# Designing a minibinder against a HIT family protein

The target is a histidine triad (HIT) family protein from the Terrabacteria group, possibly a single domain of it.

Target sequence: MAIVFLNKYPSLYGYVLVCPKEHREMVTGDFSPDEYLALQRVVYQIGEAVRKSVPAERVYILSLGSQQGNKHVHWHIAPLPPGVPFEDQQLAALSVNNGILDLSDEEMAAMADQIRANIEGL

Starting binder, 72 residues: SELERMLESLILKGLFSILDVVSEFYPDKELDKAQKIKKESGGKENKKVKEKVAEIISRVLLESGGVISVIN

Backbone model:
């Protein structure tokens, strides 16, 4: 149904992508209700795994399309840590223009292991 | 193994779409090679092209530890 992987240059620690395996360009228009809900169950289960894996005051979940013209739909799941000033939350926290984290391969692998360990119901 | 399971899961109709999303959010020089293979095939989905592209994606994500899950 989907592939789930870490954002390599994330703006927030624990930022993942949920990418459907079959080509779809329009949320929600290119899905049947049952297909969409089945995908959203995956998004829910990954969102819970992310929430449990890092300190998170909020978890942002969104599908926006690509700045690089990629038409295939995908979902961002990005946890906001506690204590971020309000002006730096929401779209500011998600923007790579406001900074990205510099994670080593070891840090990436450890984050992926932590999220995987918290996946339930899949 | 995990690589074999990932390869089997990725050899499908939507593989080039997955490549585009992965290339955006998990960039790597090896994915540039996969993009070139896609371009030279004219976007055609023959089995040999799909196998090459899926192998590159799987290797990039698995070797760096960037994959979380591949869900059926």
């Amino acid at each position: 149904m989907a592939i789930v992987f870490l954002n390599k240059y994330p703006s927030l620690y624990g930022y993942v992508l949920v990418c459907p395996k079959e080509h779809r360009e329009m949320v929600t228009g290119d899905f049947s209700p049952d297909e969409y809900l089945a995908l959203q169950r995956v998004v829910y289960q990954i969102g819970e795994a992310v929430r449990k894996s890092v300190p998170a005051e909020r978890v942002y979940i969104l599908s926006l399309g690509s700045q690089q013209g990629n038409k295939h739909v995908h979902w961002h799941i990005a946890p906001l840590p506690p204590g971020v000033p309000f002006e730096d939350q929401q779209l500011a926290a998600l923007s790579v223009n406001n900074g990205i984290l510099d994670l080593s391969d070891e840090e990436m692998a450890a984050m992926a292991d932590q999220i995987r360990a918290n996946i339930e119901g899949l | 193994s995990e690589l074999e399971r990932m390869l089997e899961s990725l050899i499908l109709k939507g593989l080039f779409s997955i490549l585009d999303v992965v290339s955006e959010f998990y960039p790597d020089k090896e994915l540039d090679k996969a993009q070139k293979i896609k371009k030279e095939s004219g976007g055609k989905e023959n089995k040999k092209v799909k196998e090459k592209v899926a192998e590159i994606i799987s290797r990039v994500l698995l070797e760096s530890g960037g994959v979380i899950s591949v869900i059926n």

The site spans the target's N-terminal strands, neighbouring loops bearing His23, His72 and His74, and a helix near its C-terminus. The binder lays its second helix across this surface and pairs its terminal strand with the target's first. All structures and binding outcomes here are computed predictions, not laboratory measurements.

Each step tests a mutation against the current lead, initially the starting binder.

## Step 1: E24Q

Problem: Binder Glu24, in the second helix, hydrogen-bonds to target Ser66 and Asn70 and rests against Gln68. Is E24Q worth synthesizing for tighter binding?

Solution: No, it is predicted to bind worse. Glutamine keeps only the Asn70 bond, perhaps because a neutral amide accepts hydrogen bonds less strongly than a carboxylate.

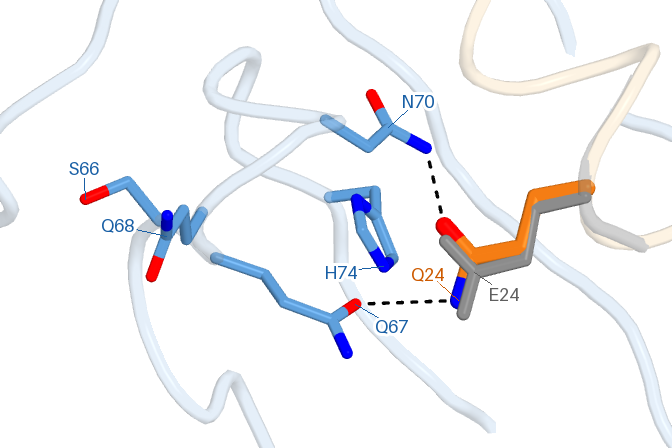
E24Q near target Ser66, Gln68 and Asn70, with the old side chain gray, the new one orange and target residues blue. These views use one predicted model apiece and draw its polar contacts as dashes; the text counts only contacts that most of the models share.

## Step 2: S17L

Problem: Binder Ser17, in the same helix, hydrogen-bonds to target His23 and touches His72. What does S17L do to affinity?

Solution: It lowers predicted affinity. Leucine touches both histidines but loses the hydrogen bond, and binder Glu24 slips from target Ser66 and Gln68. The spot seems to suit a small polar group.

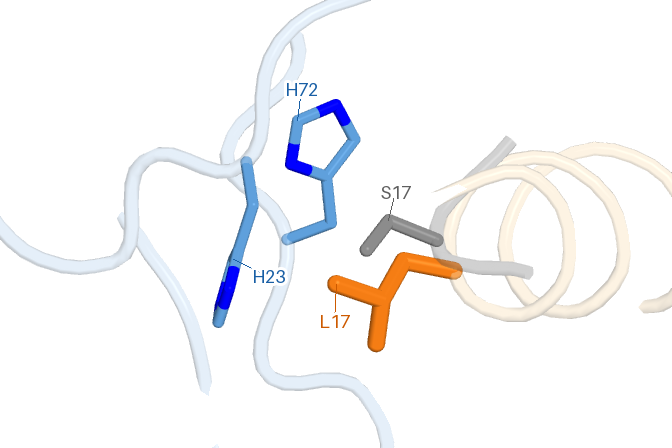
S17L beside target His23 and His72.

## Step 3: S17K

Problem: Binder Ser17 still sits against target His23 and His72. How does S17K affect the bound state?

Solution: The modelled bound state is greatly destabilised. No reliable pose emerges, so new contacts cannot be read. A long, charged side chain may simply not fit.

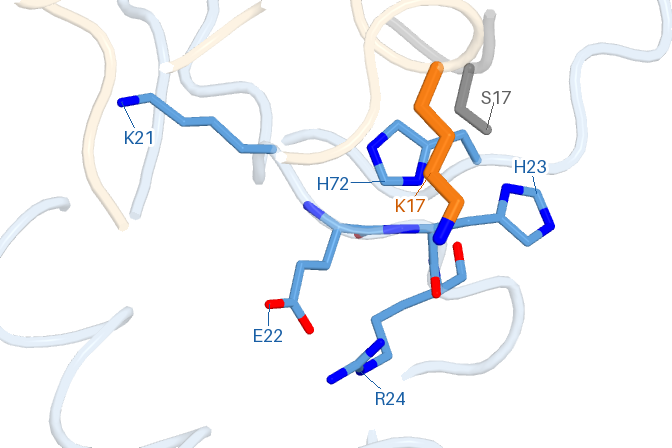
S17K, laid onto the earlier design's pose, near target Lys21, His23 and His72.

## Step 4: L61Y

Problem: Binder Leu61, in the fourth helix, leans on target Phe5. Up, down or flat: binding after L61Y?

Solution: Down, in the prediction. Tyrosine still meets Phe5, but binder Tyr26 loses its packing against target Phe5 and Leu6. The larger ring may crowd this hydrophobic cluster.

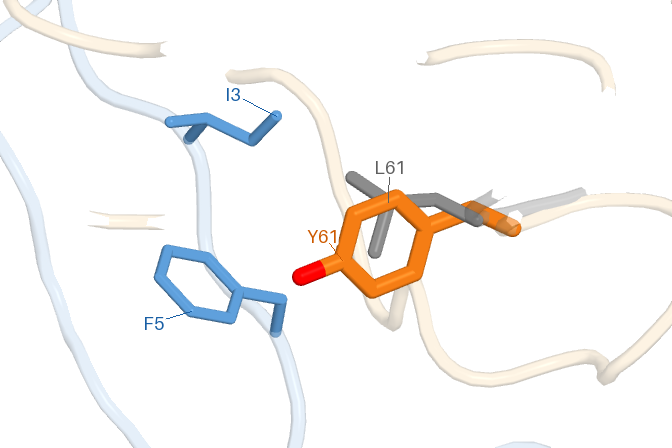
L61Y beside target Ile3 and Phe5.

## Step 5: S69Y

Problem: Binder Ser69, in the terminal strand, pairs backbone to backbone with target Val4. Will the target be bound less tightly after S69Y?

Solution: No, about equally tightly in the model, so Ser69 stays. Tyrosine keeps the pairing and adds packing on target Val4, Ile119 and Leu122. Binder Ile71 loses Leu122, which might offset the gain.

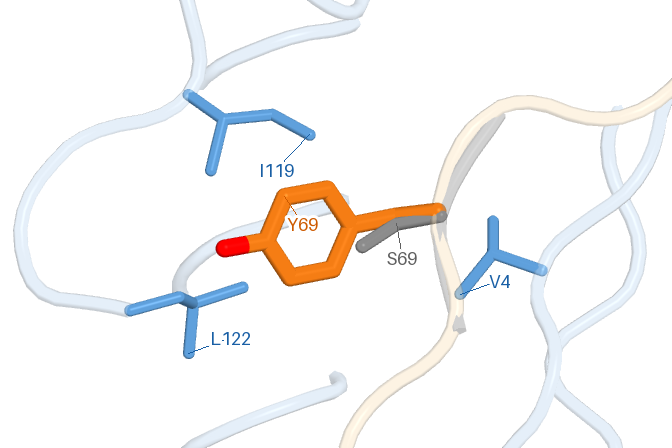
S69Y beside target Val4, Ile119 and Leu122.

## Step 6: F25H

Problem: Binder Phe25, ending the second helix, nestles against target Leu17, His74 and His76, with a backbone bond to Lys8. Is F25H beneficial for engaging the target?

Solution: No, it is predicted to be detrimental. Histidine keeps Leu17 and Lys8, touches Asn7 and hydrogen-bonds to His74, but no longer packs on either target histidine. A polar bond apparently cannot replace the phenyl ring's fit.

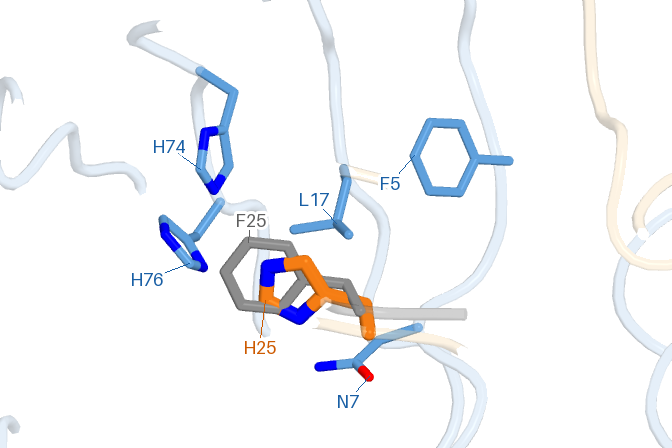
F25H among target Asn7, Leu17, His74 and His76.

## Step 7: V67L

Problem: Binder Val67, in the loop before the strand, contacts the target only through a backbone hydrogen bond to Arg116. Is V67L worth making?

Solution: Yes, it is predicted to bind better and becomes the current lead. Leucine keeps that bond and reaches target Ile3, probably burying more nonpolar surface.

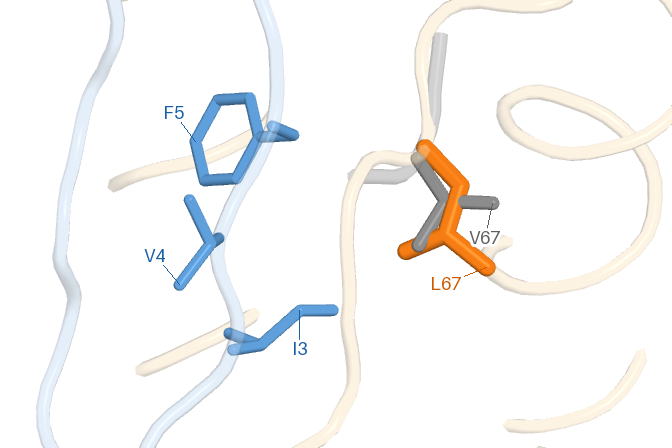
V67L beside target Ile3, Val4 and Phe5.

## Step 8: F25Q

Problem: Binder Phe25 retains its contacts with target Lys8, Leu17, His74 and His76. What does F25Q do to affinity?

Solution: Predicted affinity falls. Glutamine touches Phe5 and Leu17 and hydrogen-bonds to Asn7, but leaves both histidines. Binder residues 25, 27 and 28 also release target Lys8, suggesting that the ring helps position the following loop.

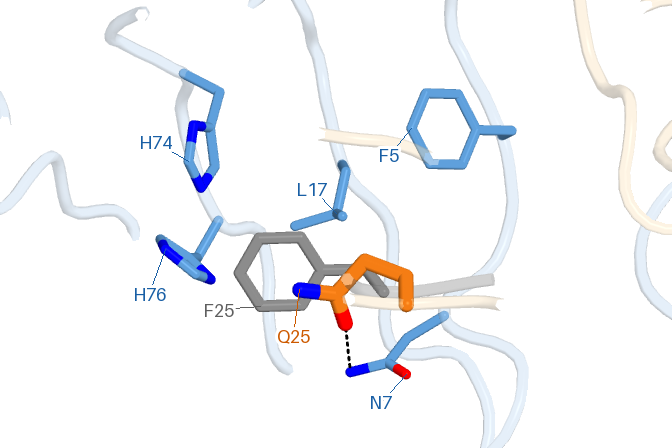
F25Q among target Phe5, Asn7, Leu17, His74 and His76.

## Step 9: G14D

Problem: Binder Gly14, early in the second helix, only grazes target Lys21. How does G14D affect the bound state?

Solution: The modelled bound state is stabilised, and G14D joins V67L in the current lead. Aspartate lies against target Glu22 and His23 and hydrogen-bonds to the His23 backbone. It likely supplies an anchor that glycine, lacking a side chain, cannot.

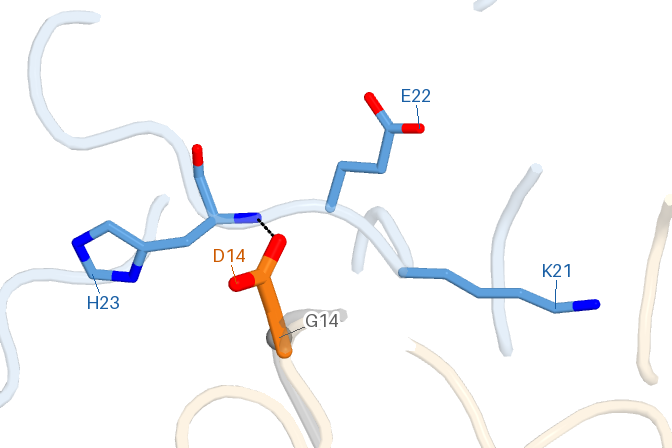
G14D beside target Lys21, Glu22 and His23.

## Step 10: F25N

Problem: Binder Phe25 still lies against target Leu17, His74 and His76 and bonds to the Lys8 backbone. Up, down or flat after F25N?

Solution: Predicted binding goes sharply down. Asparagine holds only Leu17 and the backbone bond, and binder Asp28 loses its salt bridge to target Lys8. It is probably too small and polar to fill the space.

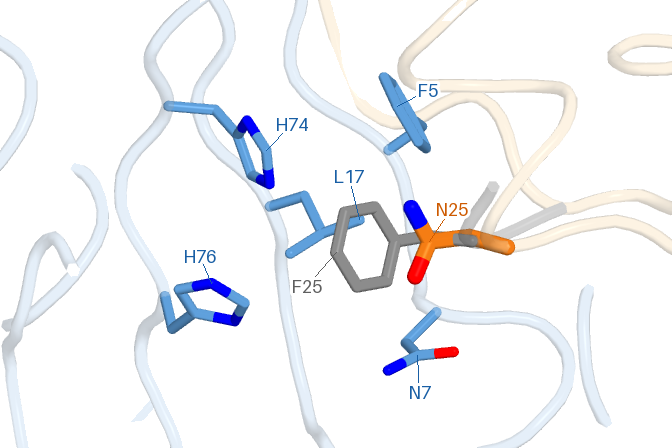
F25N among target Leu17, His74 and His76.

## Step 11: E24D

Problem: In the current lead, binder Glu24 hydrogen-bonds to target Ser66 and touches Gln68. Will the target be held less tightly after E24D?

Solution: Yes, far less tightly, by prediction. Aspartate bonds to Asn70 instead, and binder Val21 loses target His74. Since the charge is preserved, length appears to matter too.

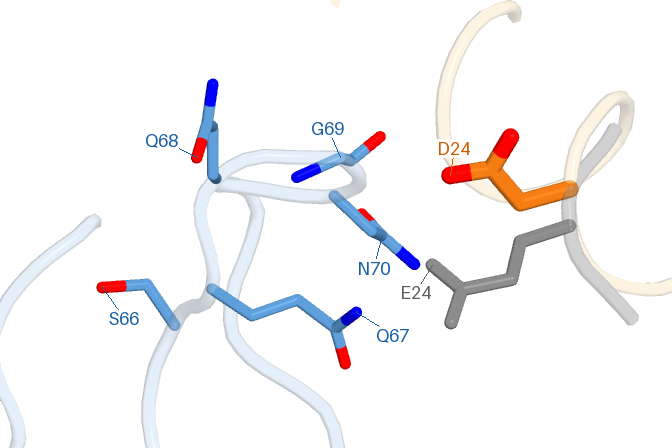
E24D near target Ser66, Gln68 and Asn70.

## Step 12: F25Q

Problem: With Asp14 now in the binder, Phe25 still packs against target Leu17, His74 and His76. Is F25Q beneficial here?

Solution: No, it is predicted to be strongly detrimental. Glutamine bonds to Asn7 and touches Leu17, but again gives up the histidines and Lys8. The flexible amide seems a poor substitute for the ring.

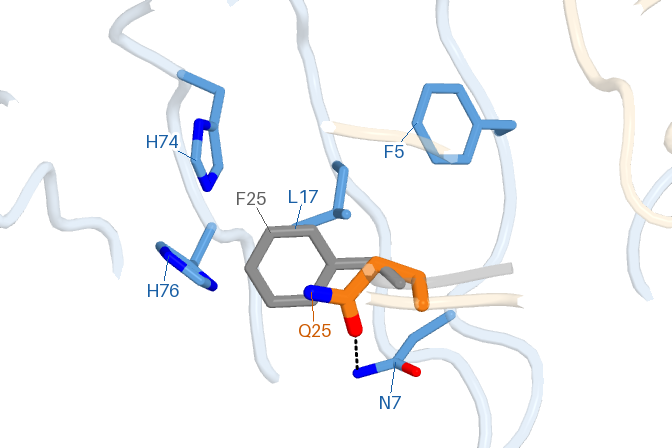
F25Q near target Asn7, Leu17, His74 and His76.

## Step 13: F25R

Problem: Binder Phe25 has the same target partners: Lys8, Leu17, His74 and His76. Is F25R worth synthesizing?

Solution: No, it probably binds worse, going by the prediction. Arginine touches Asn7 and Leu17 but loses the histidines and the Lys8 backbone bond. Bulk alone seems insufficient without a nonpolar ring.

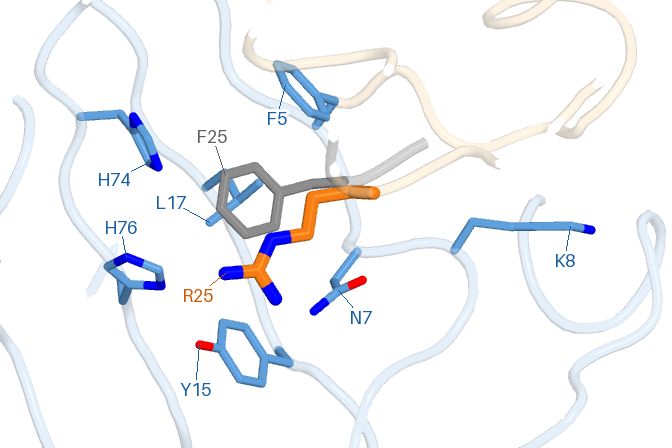
F25R among target Asn7, Lys8, Leu17, His74 and His76.

## Step 14: I68E

Problem: Binder Ile68, in the strand, pairs with target Val4 and packs among Val4, Phe5, Leu6, Val16, Ala112 and Ile115. What does I68E do to affinity?

Solution: It lowers predicted affinity greatly. Glutamate instead touches Ile3 and forms a salt bridge with Lys21, while the strand pairing shifts register. The cost of burying a charge in a hydrophobic pocket likely drives the rearrangement.

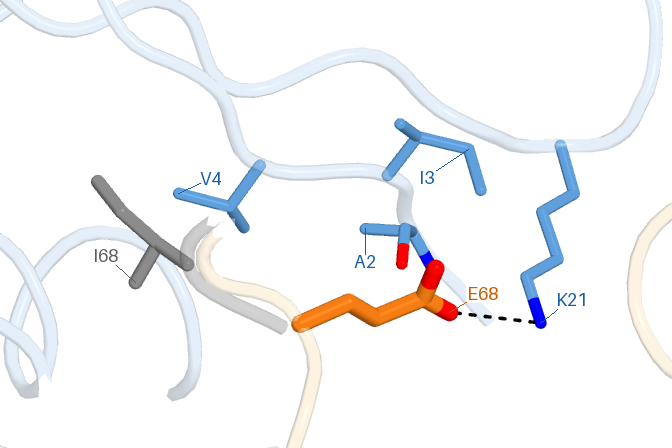
I68E near target Ile3, Val4 and Lys21, with the old binder laid onto the new pose.

## Step 15: S17L

Problem: In the current lead, binder Ser17 still hydrogen-bonds to target His23 and touches His72. How does S17L affect this bound state?

Solution: It is predicted to be destabilised. Leucine again keeps the packing without the hydrogen bond, and binder Asp14 stops packing on target His23. This supports a preference for serine's small hydroxyl.

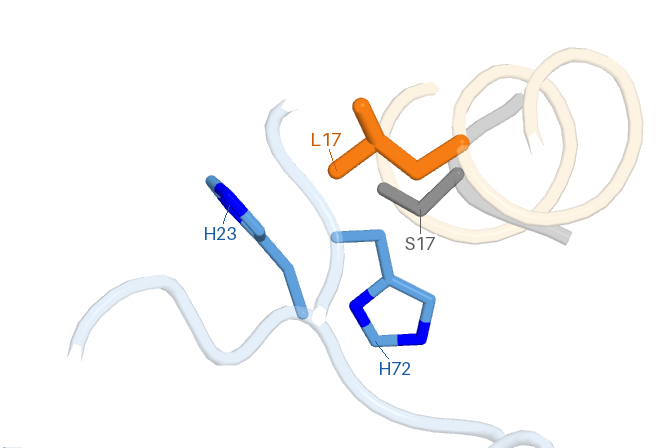
S17L next to target His23 and His72.

## Step 16: I11T

Problem: Binder Ile11, in the loop before the second helix, has no persistent target contact. Up, down or flat after I11T?

Solution: Predicted binding goes sharply up, and I11T enters the current lead. Threonine makes no lasting contact either. Binder Met6 and Asp14 replace Leu12 and Ile18 against target Lys21, and binder Lys13 meets target His23. The loop may settle differently, but the contacts do not explain so large a gain.

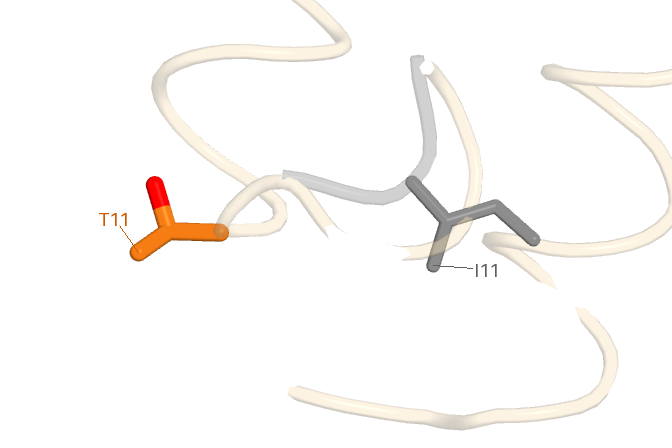
I11T, with the old binder laid onto the new pose and no target residue near enough to draw.

## Step 17: L61Y

Problem: With Thr11 in place, binder Leu61 still rests on target Phe5. Will the target be bound less tightly after L61Y?

Solution: Yes, much less tightly in the model. Tyrosine keeps Phe5, but binder Tyr26 loses a hydrogen bond to the target's Leu6 backbone. Crowding is again plausible, though this small change hardly accounts for the drop.

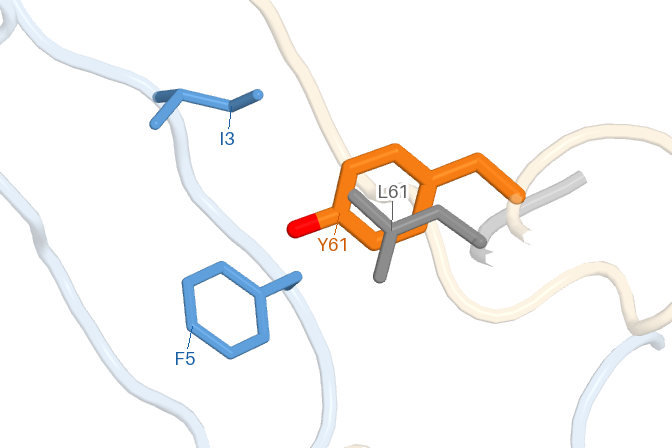
L61Y next to target Ile3 and Phe5.

## Step 18: D14N

Problem: Binder Asp14 hydrogen-bonds to the target's His23 backbone and touches Lys21 and the like-charged Glu22. Is D14N beneficial?

Solution: No, it is predicted to make little difference, so Asp14 stays. Asparagine keeps these contacts without the charge, suggesting that shape and hydrogen bonding matter more here.

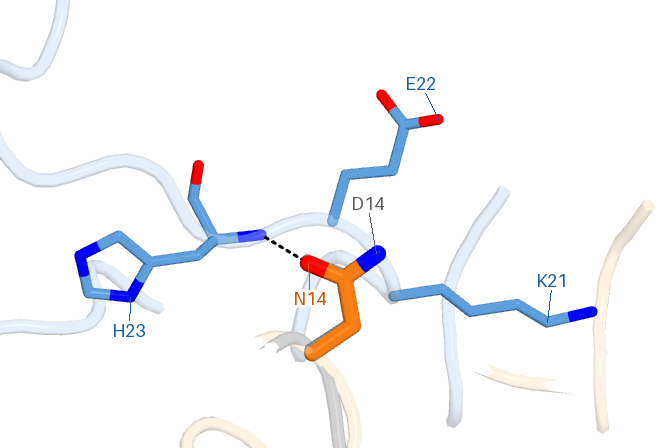
D14N beside target Lys21, Glu22 and His23.

## The final design

The best design is I11T+G14D+V67L, predicted with a confident interface to bind far better than the starting binder.

Final sequence: SELERMLESLTLKDLFSILDVVSEFYPDKELDKAQKIKKESGGKENKKVKEKVAEIISRVLLESGGLISVIN

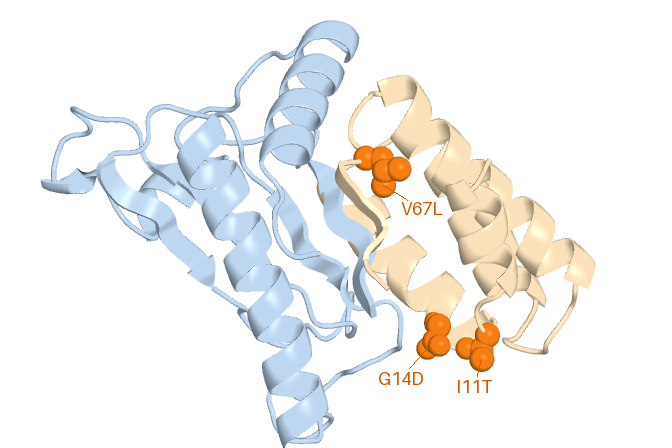
The final complex, with the target pale blue, the binder pale orange and side chains that differ from the start as orange spheres.

## What this target wants

The predictions favor a paired strand with hydrophobic side chains: binder Ile68 in the pocket around target Val4, Leu6 and Ile115, and Leu67 against target Ile3. Avoid glutamate at 68. At binder position 61, leucine suits target Phe5 better than tyrosine does, while tyrosine at 69 adds contacts without predicted benefit.

Along the second helix, they favor binder Phe25 against target Leu17, His74 and His76 over every polar or charged replacement tried. Near target His23, binder position 17 prefers small, hydrogen-bonding serine to leucine or lysine, and position 14 takes aspartate or asparagine. Position 24 prefers glutamate to a shorter or neutral analogue, although its partner varies and is target Asn70 in the final model.

Finally, they favor threonine over isoleucine at binder position 11, a reminder that a residue can matter without touching the target.